Side-chain swaps in a minibinder against a bS18 acetyltransferase

The target was the [ribosomal protein bS18]-alanine N-acetyltransferase of an unclassified member of candidate division Zixibacteria: MEVVIERMTESDLDGVVEIEKAVFADPWPKRAFKYDLSSDYSLPLAAKVENSVVGYASVYFVMDEMQIGNIAVAPGFQHRGIGAKMIRYIIDEAKRLKIARIYLEVRQSNENAQKLYLKFGFVISGRRRLYYSNPTEDALIMVKEIS

The starting design was a helical minibinder of 94 residues: MDEEREEELDKAVALAALMFLKEQQKLGSSLNYDSLLDAFEELMKEDEDLFSKQKNGAVRIMRKIIKEFGLSKEEFVEAFKEQLKEILDIFSED

Here is the predicted structure of the unmutated complex.
């Protein structure tokens, strides 16, 4: 199975929205993703298998800081290293953009995602109490320094 | 400020507004202009205290924009309100 990570395009939006609805309780509308496509401070990514969208990432940056807003893999394609491939791509782009730090938030209960981020050199830098809804849950703030 | 630099500012402030709105959505806040504006104004009233906490990704970005473009807080607040309204229209359209 060959997974291609590339910048999201308008033709990807329906697949991205389908994943968003399947993974998140409060899905973003299609127009919000479309807005990202034209932003100079956005790095919207699609993960594809045979031109079908199987994952996406919403990534933002300004000056020397980057924020992973969302990263998601379609339920039928999880646990196949697709998330790791997207994180690798993001880190490589951060180096090209001369980013100093990448930030993200993750549910305290999401131990699998936390372990993945730790493997890529993210460390826990803080906690936001009651940050998530549906259900209500704390977030861990994780940061990776780019040297 | 020339036209190209002002466009860069608009885009950066729009990103800050988008991140703020996403933050409020994660908190379960009502996503209407009046509620978001109230939340933003509370955030800006406690500027020094809140910025020192490093708990809000949107605030971190706002401070970097203010510094990069040499804005006063008042200039940033006005630009942010304009972009927040535009970003909200995106989320409210069918």
């Amino acid at each position: 199975m060959e997974v291609v990570i590339e910048r999201m395009t308008e033709s990807d939006l329906d697949g991205v929205v389908e994943i968003e609805k399947a993974v998140f309780a409060d899905p973003w509308p299609k127009r919000a993703f479309k807005y990202d496509l034209s932003s100079d401070y956005s790095l919207p990514l699609a993960a594809k298998v045979e031109n079908s969208v199987v994952g996406y990432a919403s990534v933002y940056f300004v000056m020397d800081e980057m924020q992973i807003g969302n990263i998601a893999v379609a339920p039928g394609f999880q646990h196949r290293g697709i998330g790791a491939k997207m994180i690798r791509y993001i880190i490589d782009e951060a180096k090209r953009l001369k980013i100093a730090r990448i930030y993200l938030e993750v549910r305290q209960s999401n131990e699998n995602a936390q372990k993945l981020y730790l493997k890529f050199g993210f460390v826990i830098s803080g906690r936001r109490r009651l940050y998530y809804s549906n259900p209500t849950e704390d977030a861990l703030i994780m940061v990776k320094e780019i040297s | 400020m020339d036209e190209e630099r002002e466009e860069e500012l608009d885009k950066a402030v729009a990103l800050a507004a988008l991140m703020f709105l996403k933050e409020q959505q994660k908190l379960g806040s009502s996503l209407n202009y009046d509620s978001l504006l109230d939340a933003f104004e509370e955030l800006m009233k406690e500027d020094e205290d809140l910025f020192s906490k490093q708990k809000n990704g949107a605030v971190r970005i706002m401070r970097k924009i203010i510094k990069e473009f040499g804005l006063s807080k008042e200039e940033f607040v006005e630009a942010f309100k304009e972009q927040l309204k535009e970003i909200l229209d995106i989320f409210s359209e069918d």

The site on the target centred on strands bearing Tyr60, Val62, Glu65 and Gln67. Around them lay a helix carrying Arg31 and Tyr35, a loop running from Asp26 through Trp28 to Pro29, and another loop holding Tyr131 and Ser133. The binder laid helix 1 across this surface, set helix 3 against target residues 62 to 65, and rested helix 4 on the target's Trp28 and Tyr35. Every structure, gain, loss and tie described here was computed rather than measured.

Trial 1. K26P replaced a lysine near the end of binder helix 1 that lay against target Tyr131 and shared a backbone hydrogen bond with Ser133. The variant's affinity was estimated to be close to that of the starting design, which remained the running best. Proline made no lasting contact, and binder Leu27 also came away from Tyr131. The contacts did not explain why these losses cost so little.

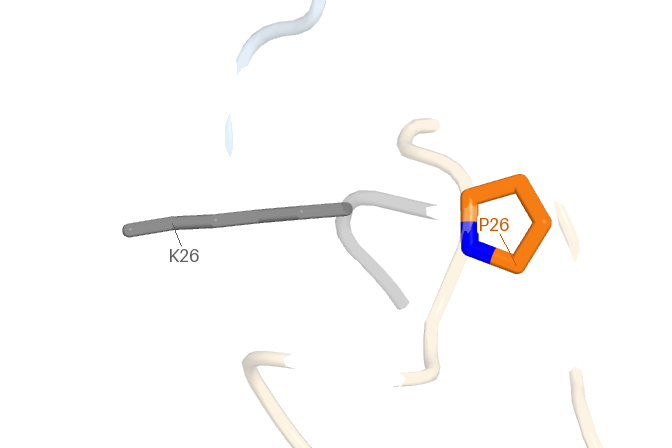
K26P, with the old binder laid onto the new pose, the old side chain gray and the new one orange; target residues, blue in close-ups, were too distant to draw. Only one of the repeated predictions is pictured each time, with dashes for its possible hydrogen bonds; the text goes by what most predictions agree on, which may be fewer bonds.

Trial 2. I65L/E68F changed two residues in binder helix 3, where Ile65 had grazed target Met63 and Glu68 had rested on it. For this pair, predicted binding was steady, and neither swap was kept. Leu65 reached target Val62, while Phe68 stayed on Met63. More nonpolar surface at this strand edge apparently added little.

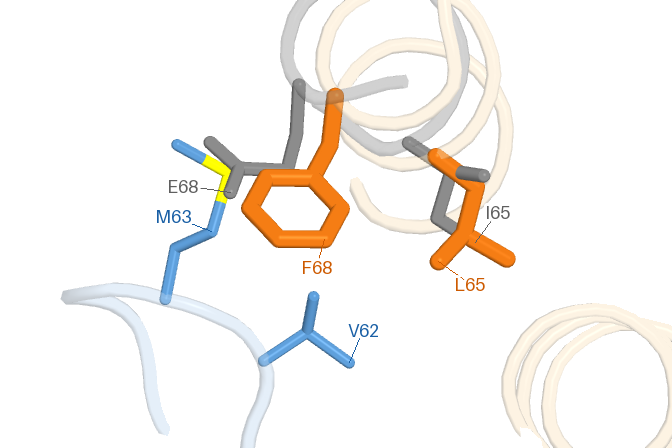
I65L/E68F beside target Val62 and Met63.

Trial 3. L27M altered the last residue of binder helix 1, which leaned on target Tyr131. The variant was predicted to be a stronger binder and became the running best. Methionine kept the same partner, while binder Gln25 traded its packing on target Asp26 for contacts with Glu20 and Phe24, and binder Met19 reached target Tyr60. A flexible, unbranched side chain may have let the helix end settle more comfortably.

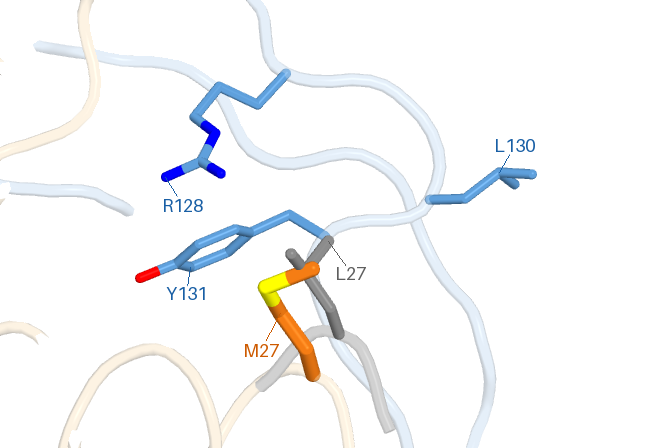
L27M with target Arg128, Leu130 and Tyr131.

Trial 4. K55V replaced a binder loop lysine that only brushed target Ile141. Computationally, the variant bound comparably to the running best, so lysine stayed. Valine did pack against Ile141, a natural pairing of nonpolar side chains, but the patch was perhaps too small to matter.

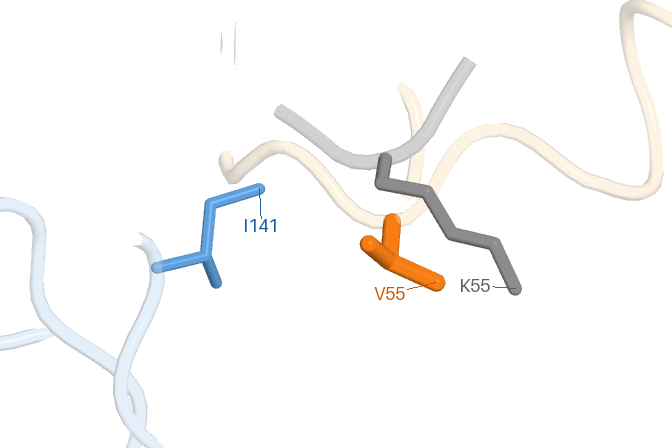
K55V next to target Ile141.

Trial 5. E68L/I90Y involved binder helices 3 and 4. Glu68 had touched target Met63, and Ile90 had lain against Tyr35 with a backbone hydrogen bond to Arg31. With both swaps introduced, modelled affinity held steady, and they were set aside. The new residues preserved those contacts, and Tyr90 also packed against Arg31. The larger ring seemed to fit, without a net benefit for the pair.

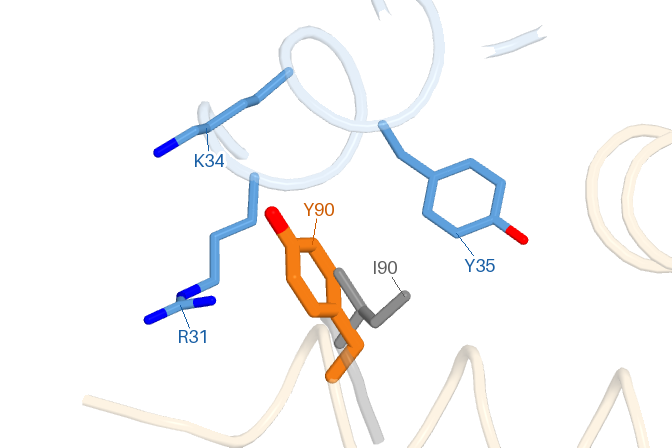
I90Y with target Arg31, Lys34 and Tyr35.

Trial 6. G28L added a side chain in the loop just past binder helix 1, where the glycine backbone hydrogen-bonded to target Ser133. Carrying G28L, the design was expected to bind more weakly than the running best, and glycine was retained. Leu28 lost that bond and found no stable partner. Glycine allows backbone angles that other residues resist, so leucine may have distorted the turn out of the helix.

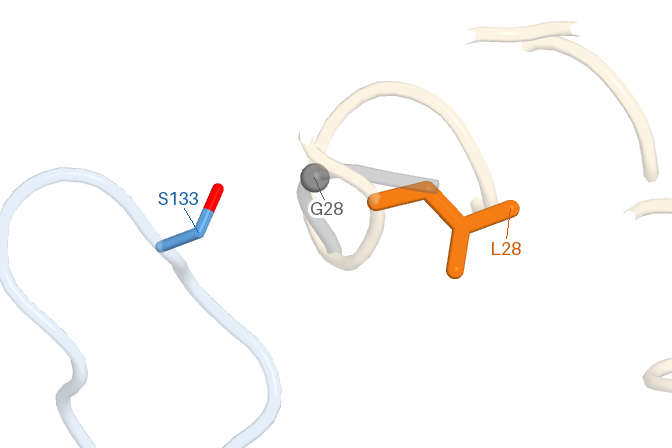
G28L near target Ser133.

Trial 7. K26L/R60K changed two basic binder residues. Lys26 by now hydrogen-bonded to the backbone of target Gly69, lay along Tyr131 and Tyr132, and held Ser133 through its own backbone. Arg60, in helix 3, formed a salt bridge with target Glu65, hydrogen-bonded to Gln67 and touched Tyr103. The variant's affinity was estimated to be lower than that of the running best, and it was dropped. Leu26 gained target Phe24 but lost the Gly69 bond. Lys60 kept the salt bridge, exchanged the Gln67 bond for one to Tyr103, and sat near the like charge of target Arg101. Either swap could have caused the decline.

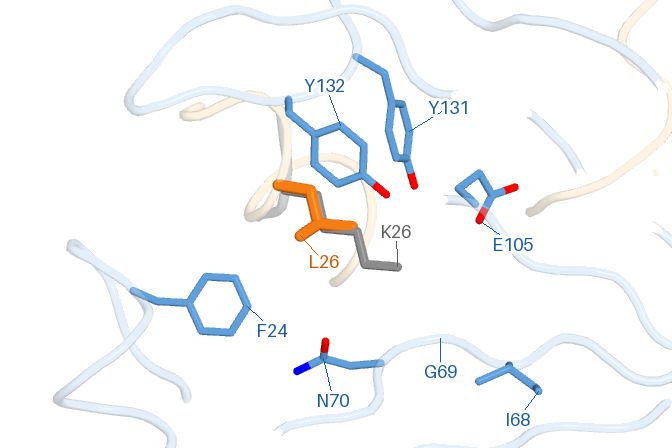
K26L among target Phe24, Gly69, Glu105, Tyr131 and Tyr132.

Trial 8. E8R reversed a charge early in binder helix 1, where glutamate skimmed target Tyr41. For E8R, computed binding was essentially unchanged, and the swap was not adopted. Arginine also only skimmed Tyr41, suggesting that this position was too peripheral for its charge to count.

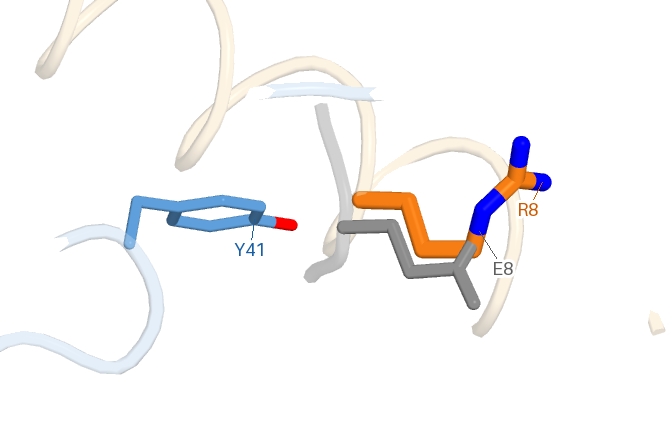
E8R beside target Tyr41.

Trial 9. K64R replaced a lysine in binder helix 3 that touched target Met63 and formed salt bridges with Asp64 and Glu65, close to Arg101. The variant was predicted to be about as effective a binder as the running best, which stood. Arginine reproduced the salt bridges and remained near the positive Arg101, so either basic residue appeared to serve.

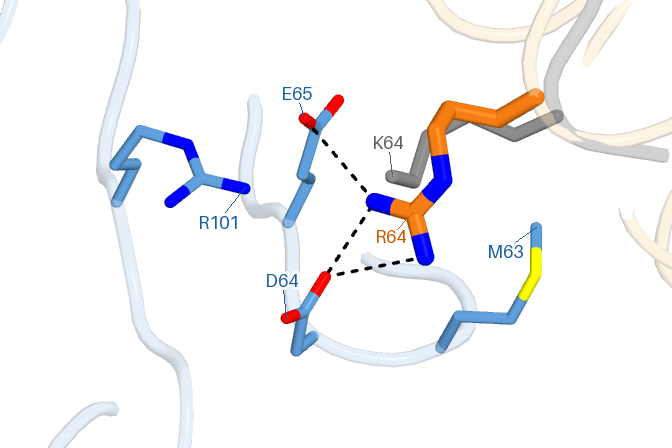
K64R with target Met63, Asp64, Glu65 and Arg101.

Trial 10. M27Q put a polar residue in place of the binder methionine resting on target Tyr131. Computationally, this design bound comparably to the running best, and methionine was carried forward. Glutamine made only glancing contact with target Arg128, Tyr131 and Ser133. Close packing on Tyr131 thus seemed dispensable, and methionine's advantage over leucine may have come from the unbranched shape it shares with glutamine.

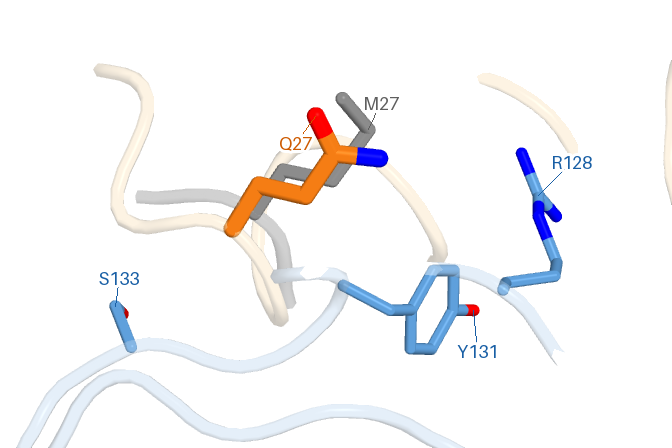
M27Q with target Arg128, Tyr131 and Ser133.

Trial 11. E93F changed a residue in the binder's tail, beyond helix 4, that scarcely reached target Arg31. With E93F introduced, predicted affinity rose, giving a new running best. Phenylalanine settled against target Trp28 and Pro29, whose rings offer good surfaces for an aromatic partner. Binder Leu21 also met Trp28, and binder Phe91 met Tyr35. Fuller burial of this nonpolar patch was the likely source of the gain.

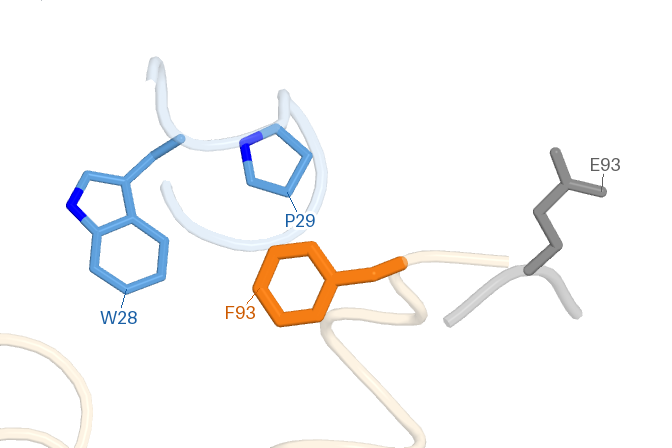
E93F with target Trp28 and Pro29, the old binder laid onto the new pose.

Trial 12. E86K reversed the charge of a residue in binder helix 4 that had no persistent target contact. Carrying E86K, the design was expected to bind much like the running best, so glutamate stayed. Lysine found no partner either, which probably accounted for the tie.

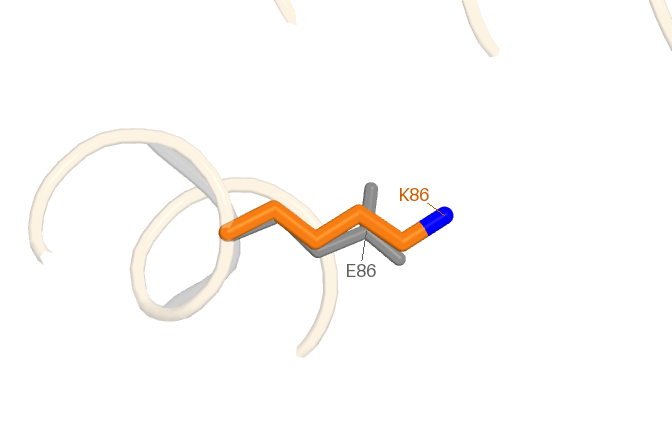
E86K, with no target residue near enough to draw.

Trial 13. L18Q/Q25K made two swaps in binder helix 1. Leu18 had packed against target Tyr35 and Tyr60, while Gln25 had touched Trp28 and hydrogen-bonded to the Asp26 backbone. The variant's affinity was estimated to be higher, and it became the running best. Both new residues kept the old contacts, with Gln18 adding a hydrogen bond to target Asp36 and Lys25 a salt bridge to Asp26. Engaging these acidic groups plausibly helped, though this trial could not divide the credit.

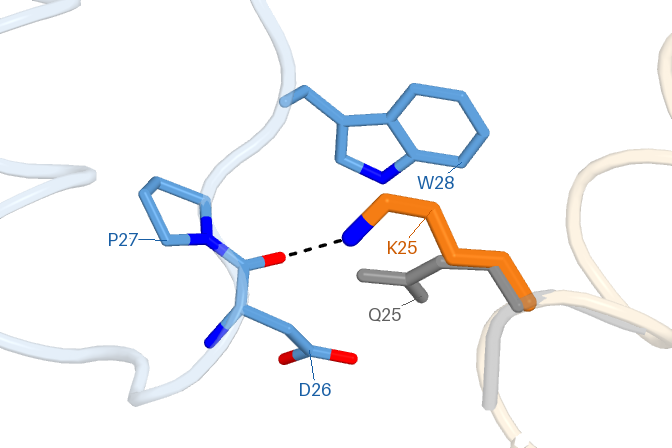
Q25K with target Asp26, Pro27 and Trp28.

Trial 14. G57A added a methyl group in binder helix 3, where glycine lightly touched target Gln67 and Glu105. For G57A, modelled binding was steady, and the swap was left behind. Alanine packed against Gln67, so there was room for it, but the added contact was presumably too slight to register.

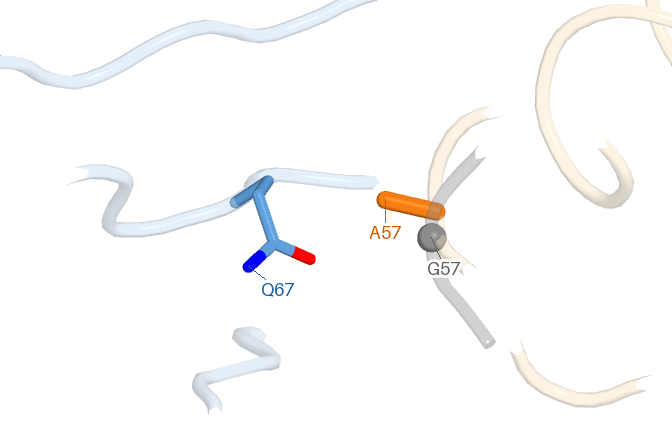
G57A next to target Gln67.

Trial 15. K26P/F93E replaced the binder lysine that engaged target Gly69, Tyr131, Tyr132 and Ser133, along with the tail phenylalanine on Trp28 and Pro29. Computationally, the variant bound far less favorably than the running best and was discarded. Pro26 kept its contacts with the Tyr131 loop but lost the Gly69 bond. Glu93 left the nonpolar patch, making only a backbone hydrogen bond to target Arg31. Either loss, or both, could have contributed.

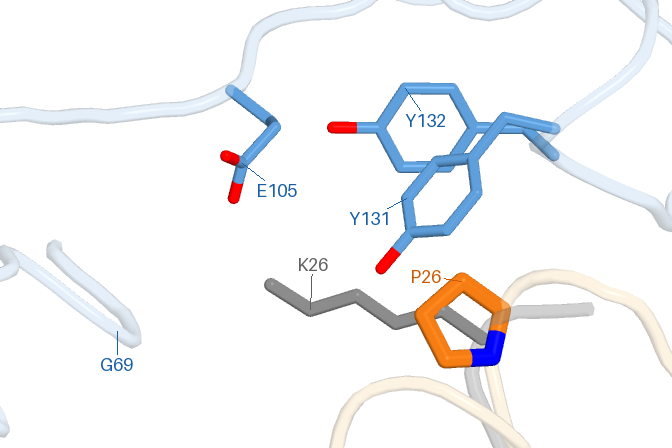
K26P in the double variant, with target Gly69, Glu105, Tyr131 and Tyr132.

Trial 16. K26P alone removed the same binder lysine from its place between target Gly69 and the Tyr131 loop. With this swap introduced, predicted affinity fell sharply, and lysine was retained. Proline again held Tyr131, Tyr132 and Ser133 but could not donate a hydrogen bond to Gly69, and binder Gly28 lost its bond to Ser133. The same swap had been neutral in trial 1, when Lys26 lacked the Gly69 bond. A reasonable inference was that lysine became valuable only once the helix end was seated more closely, where proline's rigidity may also have been harder to accommodate.

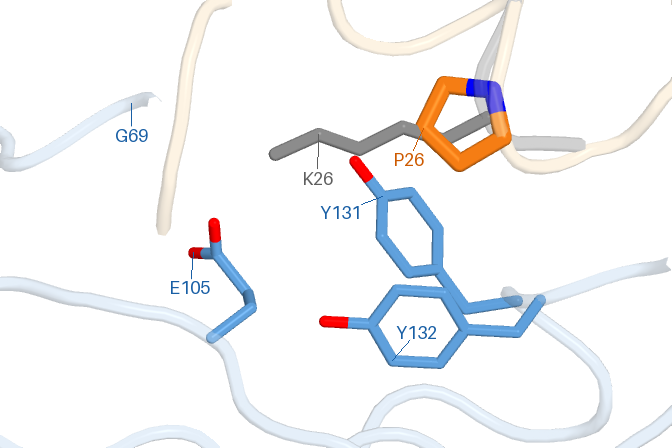
K26P alone, with target Gly69, Glu105, Tyr131 and Tyr132.

Trial 17. K25M removed the charge from the binder lysine that lay on target Trp28 and held Asp26 by a salt bridge and a hydrogen bond. Carrying K25M, the design was expected to be a weaker binder than the running best, so lysine stayed. Methionine packed against target Asp26, Pro27 and Trp28 but made neither polar interaction. Packing alone apparently could not replace them, which supported a role for Lys25 in trial 13 without settling that of Gln18.

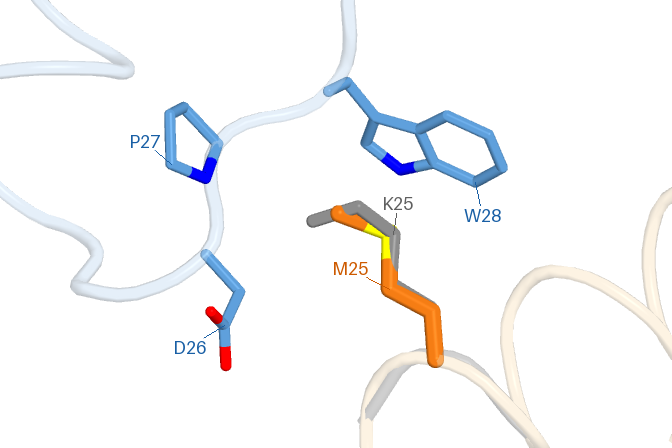
K25M with target Asp26, Pro27 and Trp28.

The best design overall carried L18Q/Q25K/L27M/E93F, had a confidently modelled interface, and was predicted to bind far better than the start: MDEEREEELDKAVALAAQMFLKEQKKMGSSLNYDSLLDAFEELMKEDEDLFSKQKNGAVRIMRKIIKEFGLSKEEFVEAFKEQLKEILDIFSFD

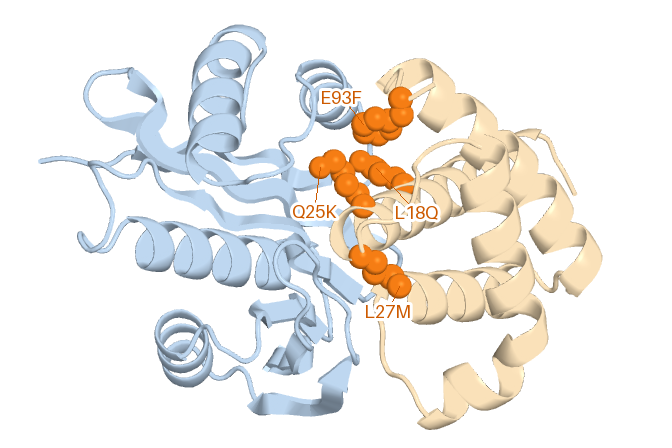
The final complex, with the target pale blue, the binder pale orange and the side chains that differ from the start as orange spheres.

Against this target, the predictions favored a binder that covered exposed rings while satisfying the polar groups beside them. In helix 1, that meant lysine at 25 for target Asp26 and lysine at 26 for the Gly69 backbone, followed by an unbranched methionine or glutamine at 27 and glycine in the turn at 28. Glutamine at 18 offered a hydrogen bond to target Asp36, though it was never tested alone. In the tail, phenylalanine was favored at 93, joining binder Phe91 around target Trp28.

The preferred design also retained Arg60 and a basic residue at 64 opposite the target's acidic Asp64 and Glu65 patch, as well as the nonpolar contacts of binder Leu15, Ile61 and Ile87, which were never varied. Nonpolar or aromatic swaps at binder positions 55, 57, 65, 68 and 90, and charge reversals at 8 and 86, brought no predicted benefit. The predictions argued against leucine's bulk at 28, against trading the polar bonds at 25 for packing, and most strongly against proline at 26 once the lysine there had reached target Gly69.